The site on this minor tail protein posed a problem of mixed chemistry. Its many acidic side chains lay among tyrosines, a methionine and a glycine-containing loop, so a binder had to accommodate negative charge, greasy surfaces and backbone polar groups together. All structures and binding effects described here were model predictions, and experiments might show otherwise.

Target sequence: MSYLIDQNGDTFDVRVVGLEDPLATAYPEMYGGEPTPQWVVDVTGIAEDLEPIKVVDFEQAYRTLQVIGRVYEAGGGGS

Starting antibody Fv: VH: EVKLVESEGGLVQPGSSMKFSCTASGFTINSRSNAWVRQVPGKGLEWVANISDEGDRIDYLDSLKSRFIISRDNAKNILYLQMSSLKSEDTATYYCAREKYSDAFGYWGQGTTLTVSS VL: DIVMTQSQKFMSTSVGDRVSVTCKASQNIGTGLAWYQQKPGQSPKALIYSASRRASGVPDRFTGSGSGTDFTLTINNVQSEDLAYFCQQYYKLPFTFGGGTKLEIK

Predicted structure:
């Protein structure tokens, strides 16, 4: 097993062995302390200059994390 | 590389107007919410204004909303702060900032100093 | 408005020490709190978000704790730099900051 998805509150991380920071983090989009309908998937753990992925709900956010984890796993733990 | 760069500051007289710009590189300015935050030398930080990623929400510190306007040009990747009727208490270093996490400003410009003095 | 209070303005410490910086909110803000570090002449840098989560690239000698009204930033193995630390509530507008705590390294 090369990745897992951790939950803490409404935040979900894709974590891998050997990396201190998560590959990706998903959370509800916030404005002024209030959630919006959208979710954000932060992918800067893959590369600093990657834009966040905005998705319409939790299901899409979680699916995005799973894809990221599977792609990392298929690449042999390197990317 | 990912960065925010504010336009040059200045010295102006009370009652003057000033417009700061903040140019984003390495990311799209409207990918997250943006803010202006100011810091008076020797004092704490003060939030000035927010604009949402879609631009449909704009909020100001109540004491400033009649004189300050936040705006954004997404095509040029620039955030703006228009300030009018400037007062000596507006003297500060102004930072543009970008939300990165659910509840923090993850990116800050280098800061630009406005001095309002007679 | 939510008032954020950092009662210690200055703290004397030594390289290698463990230091706790405190922050108190005037009302319950849950975990909607961030910690920032600011070096002289530089802009703030996010250390902690959601009260206890480290920002990317921040070493594990920085830990955040607390919820509700009382929050702590713990700095293990203090380094030789003259730094300030600010808390900020991100719970509701207007966002407000603590007055800051400046470490004086001897």
């Amino acid at each position: 097993m090369s990745y897992l998805i951790d939950q803490n509150g409404d935040t979900f991380d894709v974590r891998v062995v050997g990396l201190e920071d998560p590959l990706a983090t998903a959370y509800p989009e916030m404005y002024g302390g209030e959630p919006t309908p959208q979710w954000v998937v932060d992918v800067t753990g893959i590369a600093e200059d990657l834009e966040p992925i905005k998705v319409v709900d939790f299901e899409q956010a979680y699916r995005t994390l799973q894809v990221i984890g599977r792609v990392y796993e298929a690449g042999g733990g390197g990317s | 590389e990912v960065k925010l760069v504010e336009s040059e500051g200045g010295l102006v007289q009370p009652g003057s107007s000033m417009k700061f710009s903040c140019t984003a590189s390495g990311f799209t300015i409207n990918s997250r919410s943006n803010a202006w935050v100011r810091q008076v030398p020797g004092k704490g930080l003060e939030w000035v204004a927010n604009i949402s990623d879609e631009g449909d929400r704009i909020d100001y510190l109540d004491s400033l909303k009649s004189r300050f306007i936040i705006s954004r040009d997404n095509a040029k990747n620039i955030l703006y702060l228009q300030m009018s009727s400037l007062k000596s208490e507006d003297t500060a270093t102004y930072y543009c900032a970008r939300e990165k996490y659910s509840d923090a400003f993850g990116y800050w410009g280098q800061g630009t100093t406005l001095t309002v003095s007679s | 408005d939510i008032v954020m209070t950092q009662s210690q303005k200055f703290m004397s410490t030594s390289v290698g020490d463990r230091v706790s910086v405190t922050c108190k909110a005037s009302q319950n803000i849950g975990t909607g709190l961030a910690w920032y570090q600011q070096k002289p002449g530089q802009s703030p840098k996010a250390l902690i978000y959601s009260a206890s989560r480290r920002a990317s690239g921040v070493p594990d000698r920085f830990t955040g704790s607390g919820s509700g009204t009382d929050f702590t930033l713990t700095i293990n193995n203090v380094q030789s730099e003259d730094l300030a630390y600010f808390c900020q509530q991100y719970y509701k507008l207007p966002f407000t900051f603590g007055g800051g705590t400046k470490l004086e390294i001897k």

Numbering ran sequentially along each chain. Antibody residues are labelled heavy or light, and all others belong to the target. Each mutant was built on and compared with the template, the best design up to that point.

In the starting model, heavy CDR-H2 gathered around the target's Tyr31, while CDR-H1 met Tyr27, Glu51, Pro52 and Lys54. CDR-H3 also reached Tyr27. Light CDR-L2 met Asp13 and Asp21, and CDR-L3 rested against Gly32.

## Mutant 1

Under heavy D59R and light Y91F, predicted binding was severely impaired. Heavy Asp59, in CDR-H2, had lain against Tyr31 and hydrogen-bonded to it, whereas light Tyr91, in CDR-L3, had only grazed Gly32 and Gly33. The mutant could not be placed reliably on the target. Replacing a short hydrogen-bond acceptor with a long cation was a plausible cause, though neither edit was tested alone.

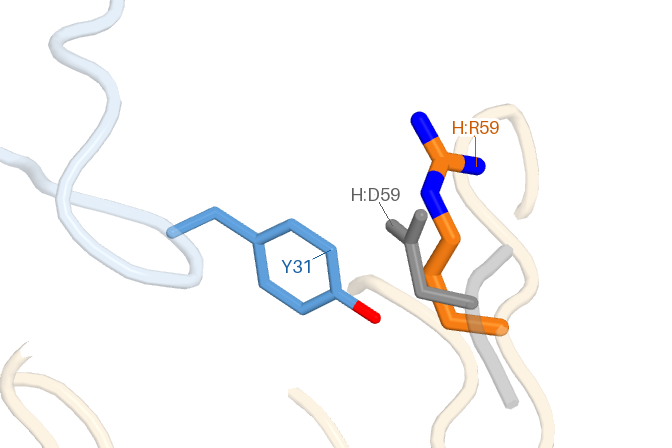
Heavy D59R near target Tyr31, with the old side chain gray, the new one orange and target residues blue. In every panel, a dashed line is a polar contact in that particular model; the text counts only contacts that most of the models share.

## Mutant 2

Heavy R57T with heavy R98Q was predicted to be detrimental to binding relative to the template. Heavy Thr57 still touched Tyr31, but heavy Gln98, in CDR-H3, lost the arginine's marginal contact with Glu51 and Pro52. Heavy Ser31 also lost its hydrogen bond to Glu51, although heavy Arg32 gained a salt bridge to Asp42. Removing positive charge may have been costly against so acidic a surface.

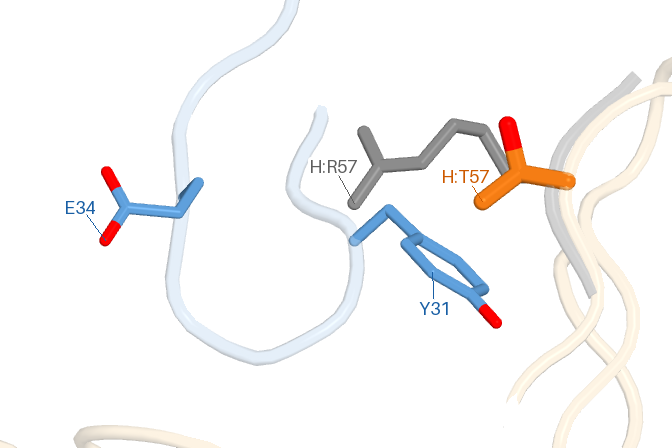
Heavy R57T with target Tyr31 and Glu34.

## Mutant 3

Heavy S52T and heavy D59E greatly weakened predicted binding. Both original CDR-H2 residues had contacted Tyr31, and no dependable binding mode emerged for the mutant. Each edit preserved the functional group while adding a carbon, which suggested that the fit around this tyrosine left little room.

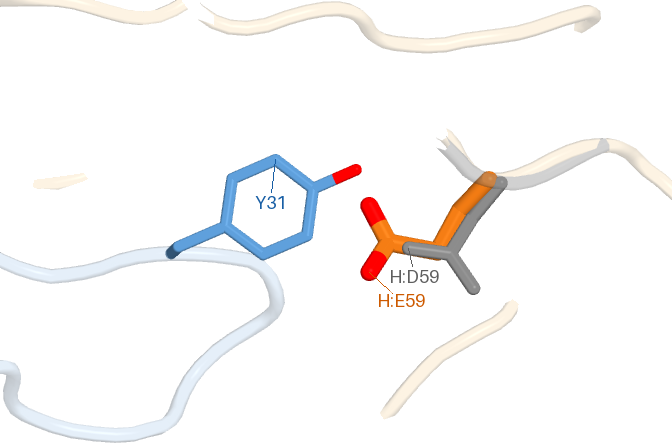
Heavy D59E near target Tyr31, with the mutant laid onto the earlier design's pose.

## Mutant 4

After heavy S102Y and light Y90L, the antibody was predicted to bind more loosely. Heavy Ser102, in CDR-H3, had touched Tyr27; the tyrosine also reached Pro28 and Met30 and hydrogen-bonded to Asp10. Light position 90, in CDR-L3, stayed at the fringe of Gly33. Elsewhere, heavy Arg32 lost its packing with Tyr27, and light Ser56 its bond to Asp21. Local gains had not made a better interface overall.

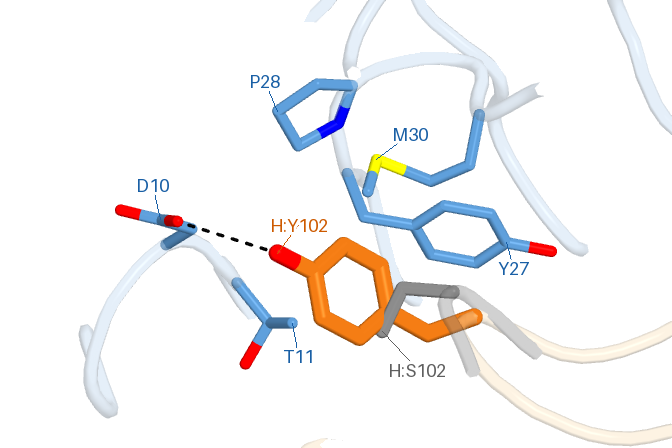
Heavy S102Y with target Asp10, Tyr27, Pro28 and Met30.

## Mutant 5

With heavy S102R and light G32S, computed affinity rose above the template's. Heavy Arg102 kept the Tyr27 contact, added Met30 and formed a salt bridge with Asp10. Arginine plausibly suited this spot because its stem could lie along greasy residues while its tip met the acid. Light position 32, in CDR-L1, had no lasting target contact before or after, but an indirect contribution remained possible. Although heavy Thr28 lost its bonds to Glu51, this mutant became the template.

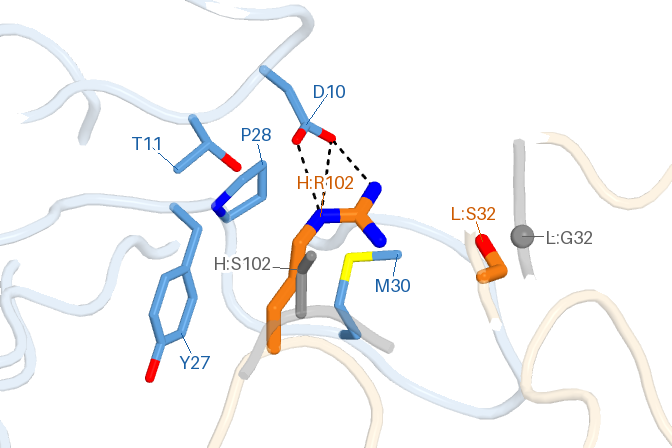
Heavy S102R and light G32S with target Asp10, Tyr27 and Met30.

## Mutant 6

For heavy N50D with heavy R57T, modelled binding got much worse. Both CDR-H2 positions still touched Tyr31, but the backbone hydrogen bond at heavy 50 gave way to a side-chain one. Heavy Asp59 lost its backbone bond to Tyr31, and heavy Asp53 its salt bridge to Lys54. Together the edits made the loop more negative, which probably suited the acidic target poorly.

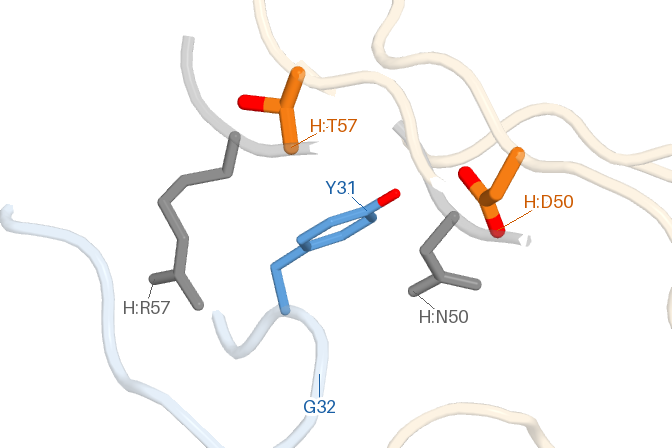
Heavy N50D and heavy R57T with target Tyr31 and Gly32.

## Mutant 7

Predicted binding under heavy T28K and heavy S33N, both in CDR-H1, was improved. Heavy Lys28 restored contact with Glu51 through packing and a backbone hydrogen bond, without a salt bridge. Heavy Ser33 had only brushed Glu29, Met30 and Tyr31, whereas the longer asparagine hydrogen-bonded to the Met30 backbone. Heavy Ser31 and heavy Arg32 also settled against Pro52. Either edit could have helped, and both were carried forward.

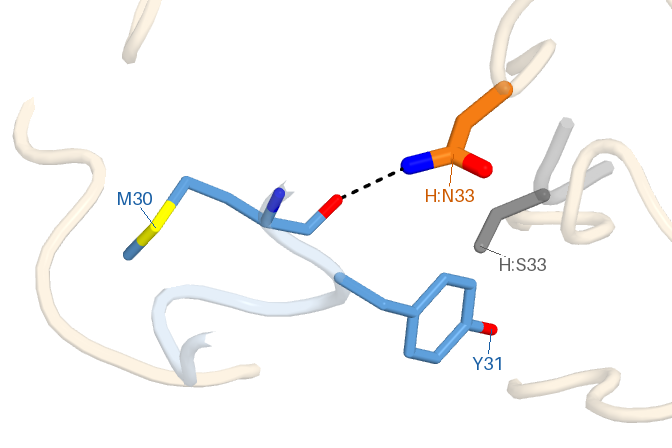
Heavy S33N with target Met30 and Tyr31.

## Mutant 8

Heavy I58R with heavy D59N was expected to be detrimental to binding. Heavy position 58, in CDR-H2, remained peripheral to Tyr31, and heavy Asn59 reproduced the aspartate's contacts. New salt bridges appeared elsewhere, while heavy Val2 left Asp49 and heavy Ser31 lost its backbone bond to Lys54. The contacts offered no clear explanation for the decline.

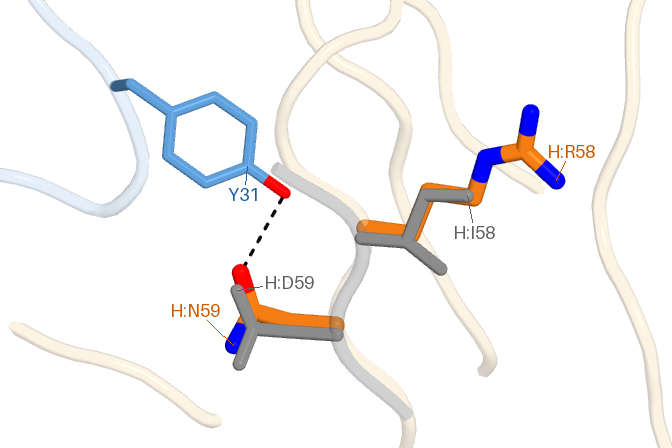
Heavy D59N and heavy I58R with target Tyr31.

## Mutant 9

Heavy R32K and heavy D59Q sharply weakened modelled binding. Heavy Lys32, in CDR-H1, retained the arginine's hydrogen bond to Tyr27 and its contact with Pro52. Heavy Gln59, however, no longer held Tyr31 at all. This pointed to a need for a short side chain at heavy 59, in keeping with the arginine and glutamate mutants.

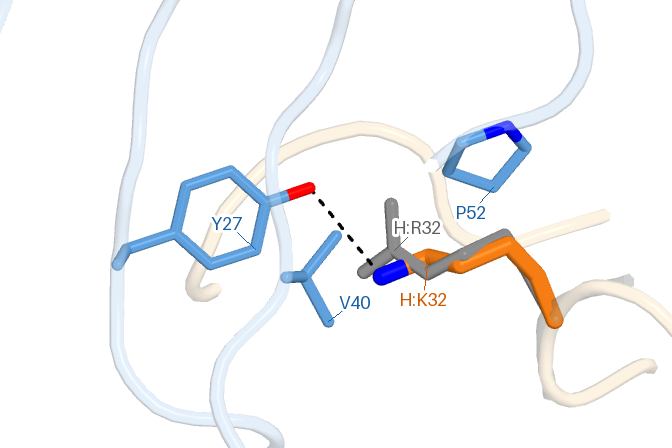
Heavy R32K with target Tyr27, Val40 and Pro52.

## Mutant 10

After heavy E99D and light Y91N, the antibody was predicted to bind tighter. Shortening heavy 99, in CDR-H3, removed a faint contact with Met30, and light Asn91 only skimmed Gly32 and Gly33, as the tyrosine had. The gains lay elsewhere: heavy Arg32 formed a salt bridge with Asp42, heavy Arg98 did so with Glu51, and heavy Asn50 made a backbone hydrogen bond with Tyr31. The smaller side chains may have let neighbouring loops settle. This mutant became the template.

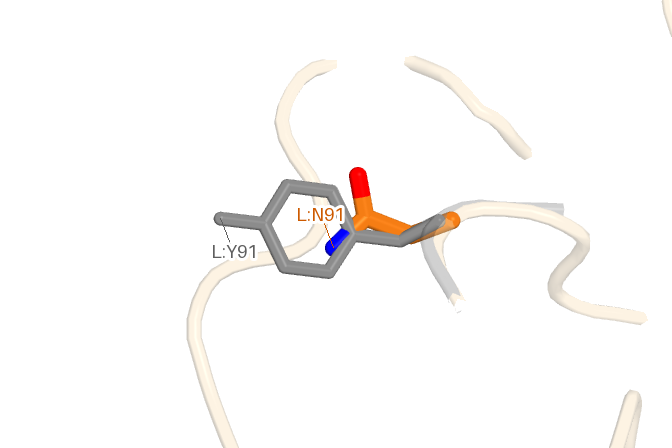
Light Y91N, with no target residue close enough to be drawn.

## Mutant 11

With heavy N33V and heavy D103Y, computed affinity sank far below the template's. Heavy Val33 lost the asparagine's contact with Tyr31 and, lacking a polar group, its bond to the Met30 backbone. Heavy Asp103, in CDR-H3, had hydrogen-bonded to the backbone of Gly32 and Gly33; the tyrosine bonded to Met30 and Gly32 instead. This target loop appeared to favor compact polar partners.

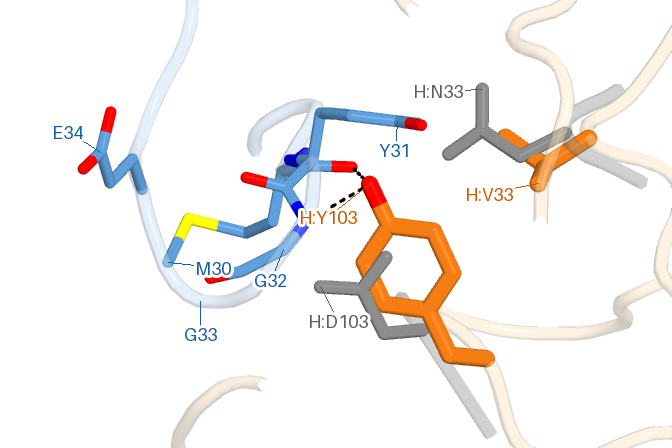
Heavy D103Y and heavy N33V with target Met30, Tyr31, Gly32 and Gly33.

## Mutant 12

For heavy R57L with light R53H, predicted binding got worse. Heavy Leu57 stayed against Tyr31 and added a backbone hydrogen bond. Light Arg53, in CDR-L2, had formed a salt bridge with Asp13 and a hydrogen bond with Thr25; the shorter, largely neutral histidine met Asn8 and Thr11 instead. Heavy Lys100 also lost its salt bridge to Asp42, so weaker charge pairing was a plausible cause.

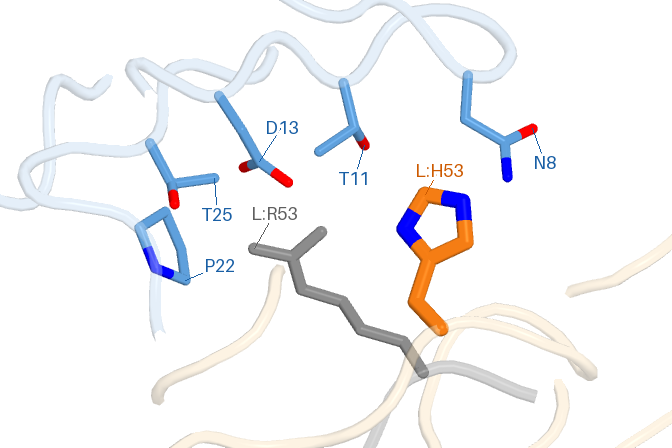
Light R53H with target Asn8, Thr11, Asp13 and Thr25.

## Mutant 13

Under heavy I58L and light L93Y, computed binding was impaired. Heavy Leu58 remained at the margin of Tyr31. Light Leu93, in CDR-L3, had rested on Gly32, and its replacement reached Tyr31 as well. Heavy Asn50 meanwhile lost its hold on Tyr31, suggesting that the added ring may have disturbed an existing fit.

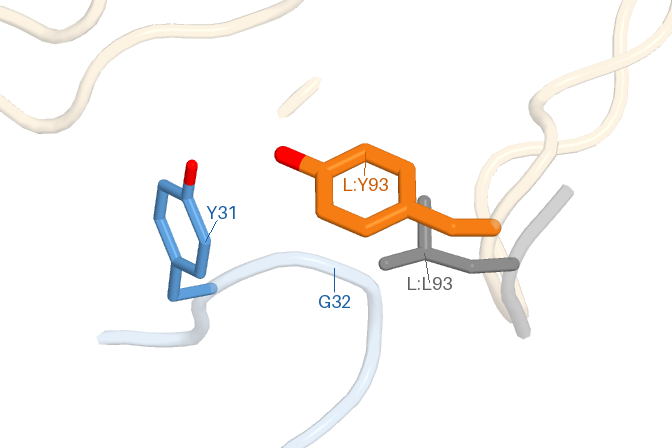
Light L93Y with target Tyr31 and Gly32.

## Mutant 14

Light R53Y with light S56T, both in CDR-L2, was expected to be detrimental to binding. Light Tyr53 hydrogen-bonded to Asp13 and Thr25 but could not replace the salt bridge. Light Thr56 merely touched Asp21, where the serine had hydrogen-bonded. Both edits thus seemed to loosen the polar grip on a target aspartate.

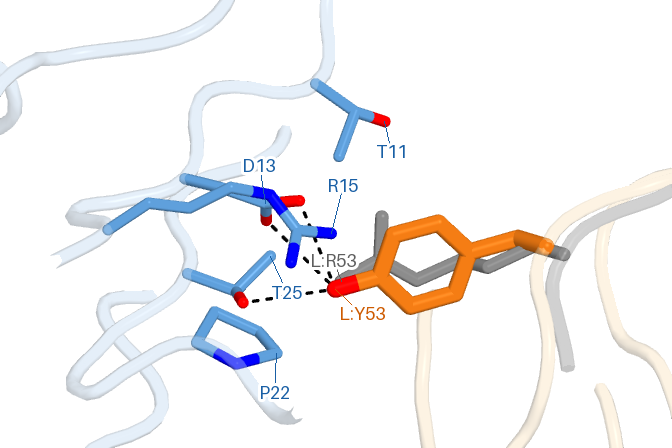
Light R53Y with target Asp13 and Thr25.

## Mutant 15

Heavy D103I and light F95T greatly weakened predicted binding. Heavy Ile103 kept only the Tyr31 contact, losing Met30 and the bonds to the Gly32 and Gly33 backbone. Light Thr95, in CDR-L3, no longer reached Gly32, which the phenylalanine had covered. The glycine loop had lost both polar and nonpolar support, and either loss could have mattered.

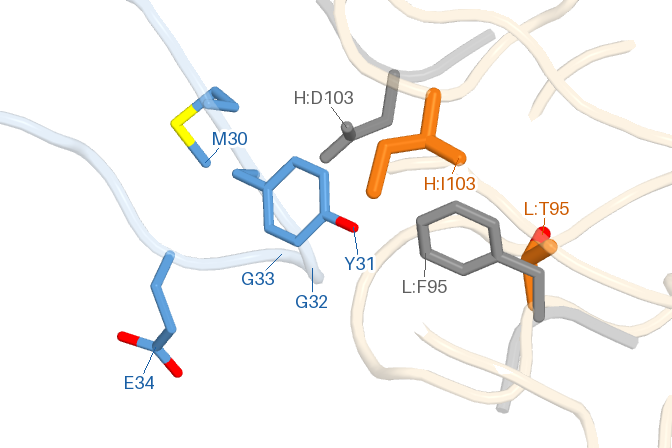
Heavy D103I and light F95T with target Met30, Tyr31, Gly32 and Gly33.

## Mutant 16

After heavy R57K and heavy Y101H, the antibody was predicted to bind about as before. Heavy Lys57 preserved the positive charge and the Tyr31 contact. Heavy His101, in CDR-H3, still lay against Thr11 and Tyr27, though without the tyrosine's hydrogen bond to Thr11. That bond appeared dispensable while a ring remained. The template was retained.

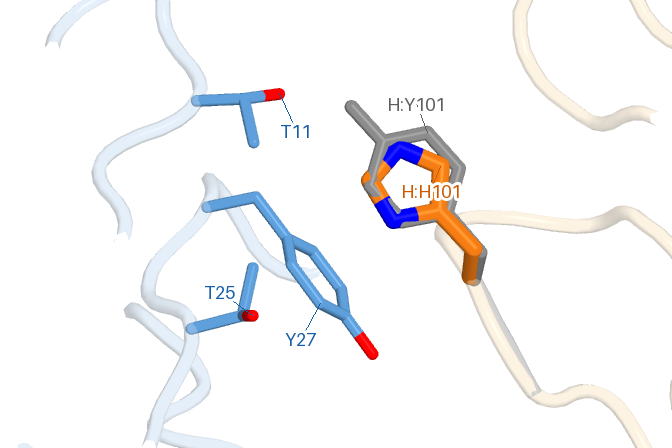
Heavy Y101H with target Thr11, Thr25 and Tyr27.

## Mutant 17

With heavy K28P and heavy R57W, computed affinity fell below the template's. Heavy Pro28 still touched Glu51 but lost the backbone hydrogen bond, consistent with proline's lack of an amide hydrogen. Heavy Ser31 lost its contacts with Glu51 and Pro52. Heavy Trp57 stayed against Tyr31, but both edits removed positive charge, which may have added to the cost.

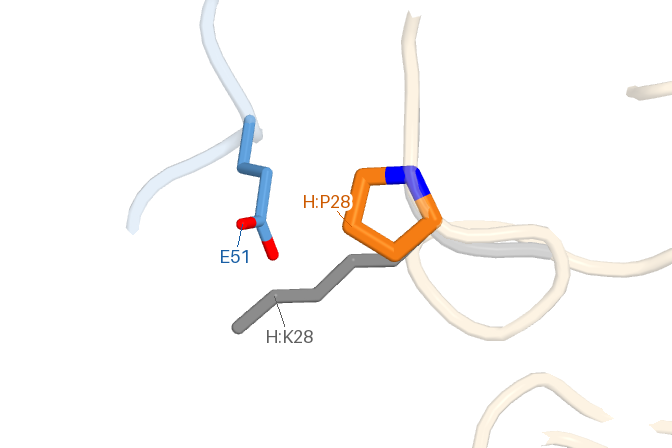
Heavy K28P with target Glu51.

## Mutant 18

For heavy R57T with heavy Y101R, modelled binding got far worse. Heavy Thr57 again touched Tyr31, while heavy Arg101 kept Tyr27 but lost Thr11. Light Ser56 and light Gly57 also lost their bonds to Asp21. A flexible cation seemed a poor substitute for a ring here, although heavy R57T had also appeared in other weakened mutants and could have shared the blame.

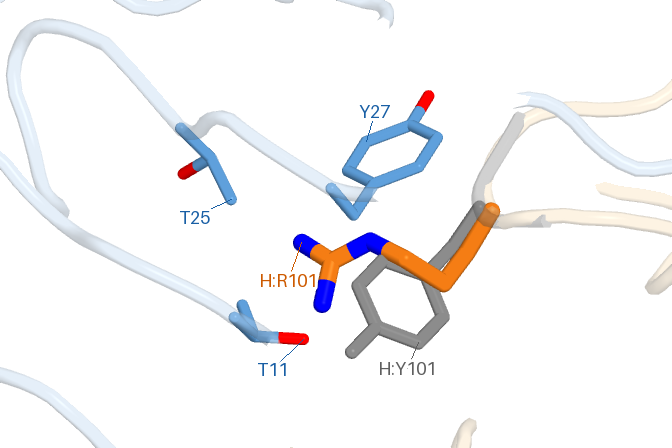
Heavy Y101R with target Thr11, Thr25 and Tyr27.

## The final design

Mutant 10 was the best design overall, with a confidently modelled interface and much stronger predicted binding than the starting antibody. It carried heavy T28K, S33N, E99D and S102R, together with light G32S and Y91N.

Final sequence: VH: EVKLVESEGGLVQPGSSMKFSCTASGFKINSRNNAWVRQVPGKGLEWVANISDEGDRIDYLDSLKSRFIISRDNAKNILYLQMSSLKSEDTATYYCARDKYRDAFGYWGQGTTLTVSS VL: DIVMTQSQKFMSTSVGDRVSVTCKASQNIGTSLAWYQQKPGQSPKALIYSASRRASGVPDRFTGSGSGTDFTLTINNVQSEDLAYFCQQYNKLPFTFGGGTKLEIK

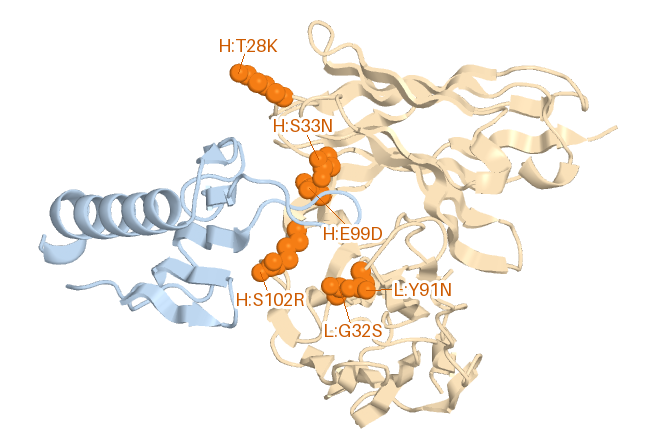
The final complex, with the target pale blue, the antibody pale orange and side chains differing from the start as orange spheres.

## What the predictions favored

Because edits came in pairs, individual preferences remained inferences. The predictions favored long cations placed to meet target acids: heavy Arg102 at Asp10, heavy Arg32 and Lys100 at Asp42, heavy Arg98 at Glu51, and light Arg53 at Asp13. Heavy Lys28 supplied a backbone bond to Glu51, and light Ser56 a small hydroxyl for Asp21.

The loop from Met30 to Gly33 favored compact polar partners, namely heavy Asn33, Asn50, Ser52, Asp59 and Asp103, with light Leu93 and Phe95 covering Gly32. A ring at heavy 101 suited Thr11 and Tyr27. At heavy 57, only lysine replaced arginine without a predicted loss.

The changes to avoid were longer side chains at heavy 59, hydrophobic replacements at heavy 33 or 103, proline at heavy 28, and loss of positive charge at heavy 57 or light 53. Extra aromatic contact did not by itself improve predicted binding; the models favored keeping the close polar fit around Tyr31 while pairing charges around it.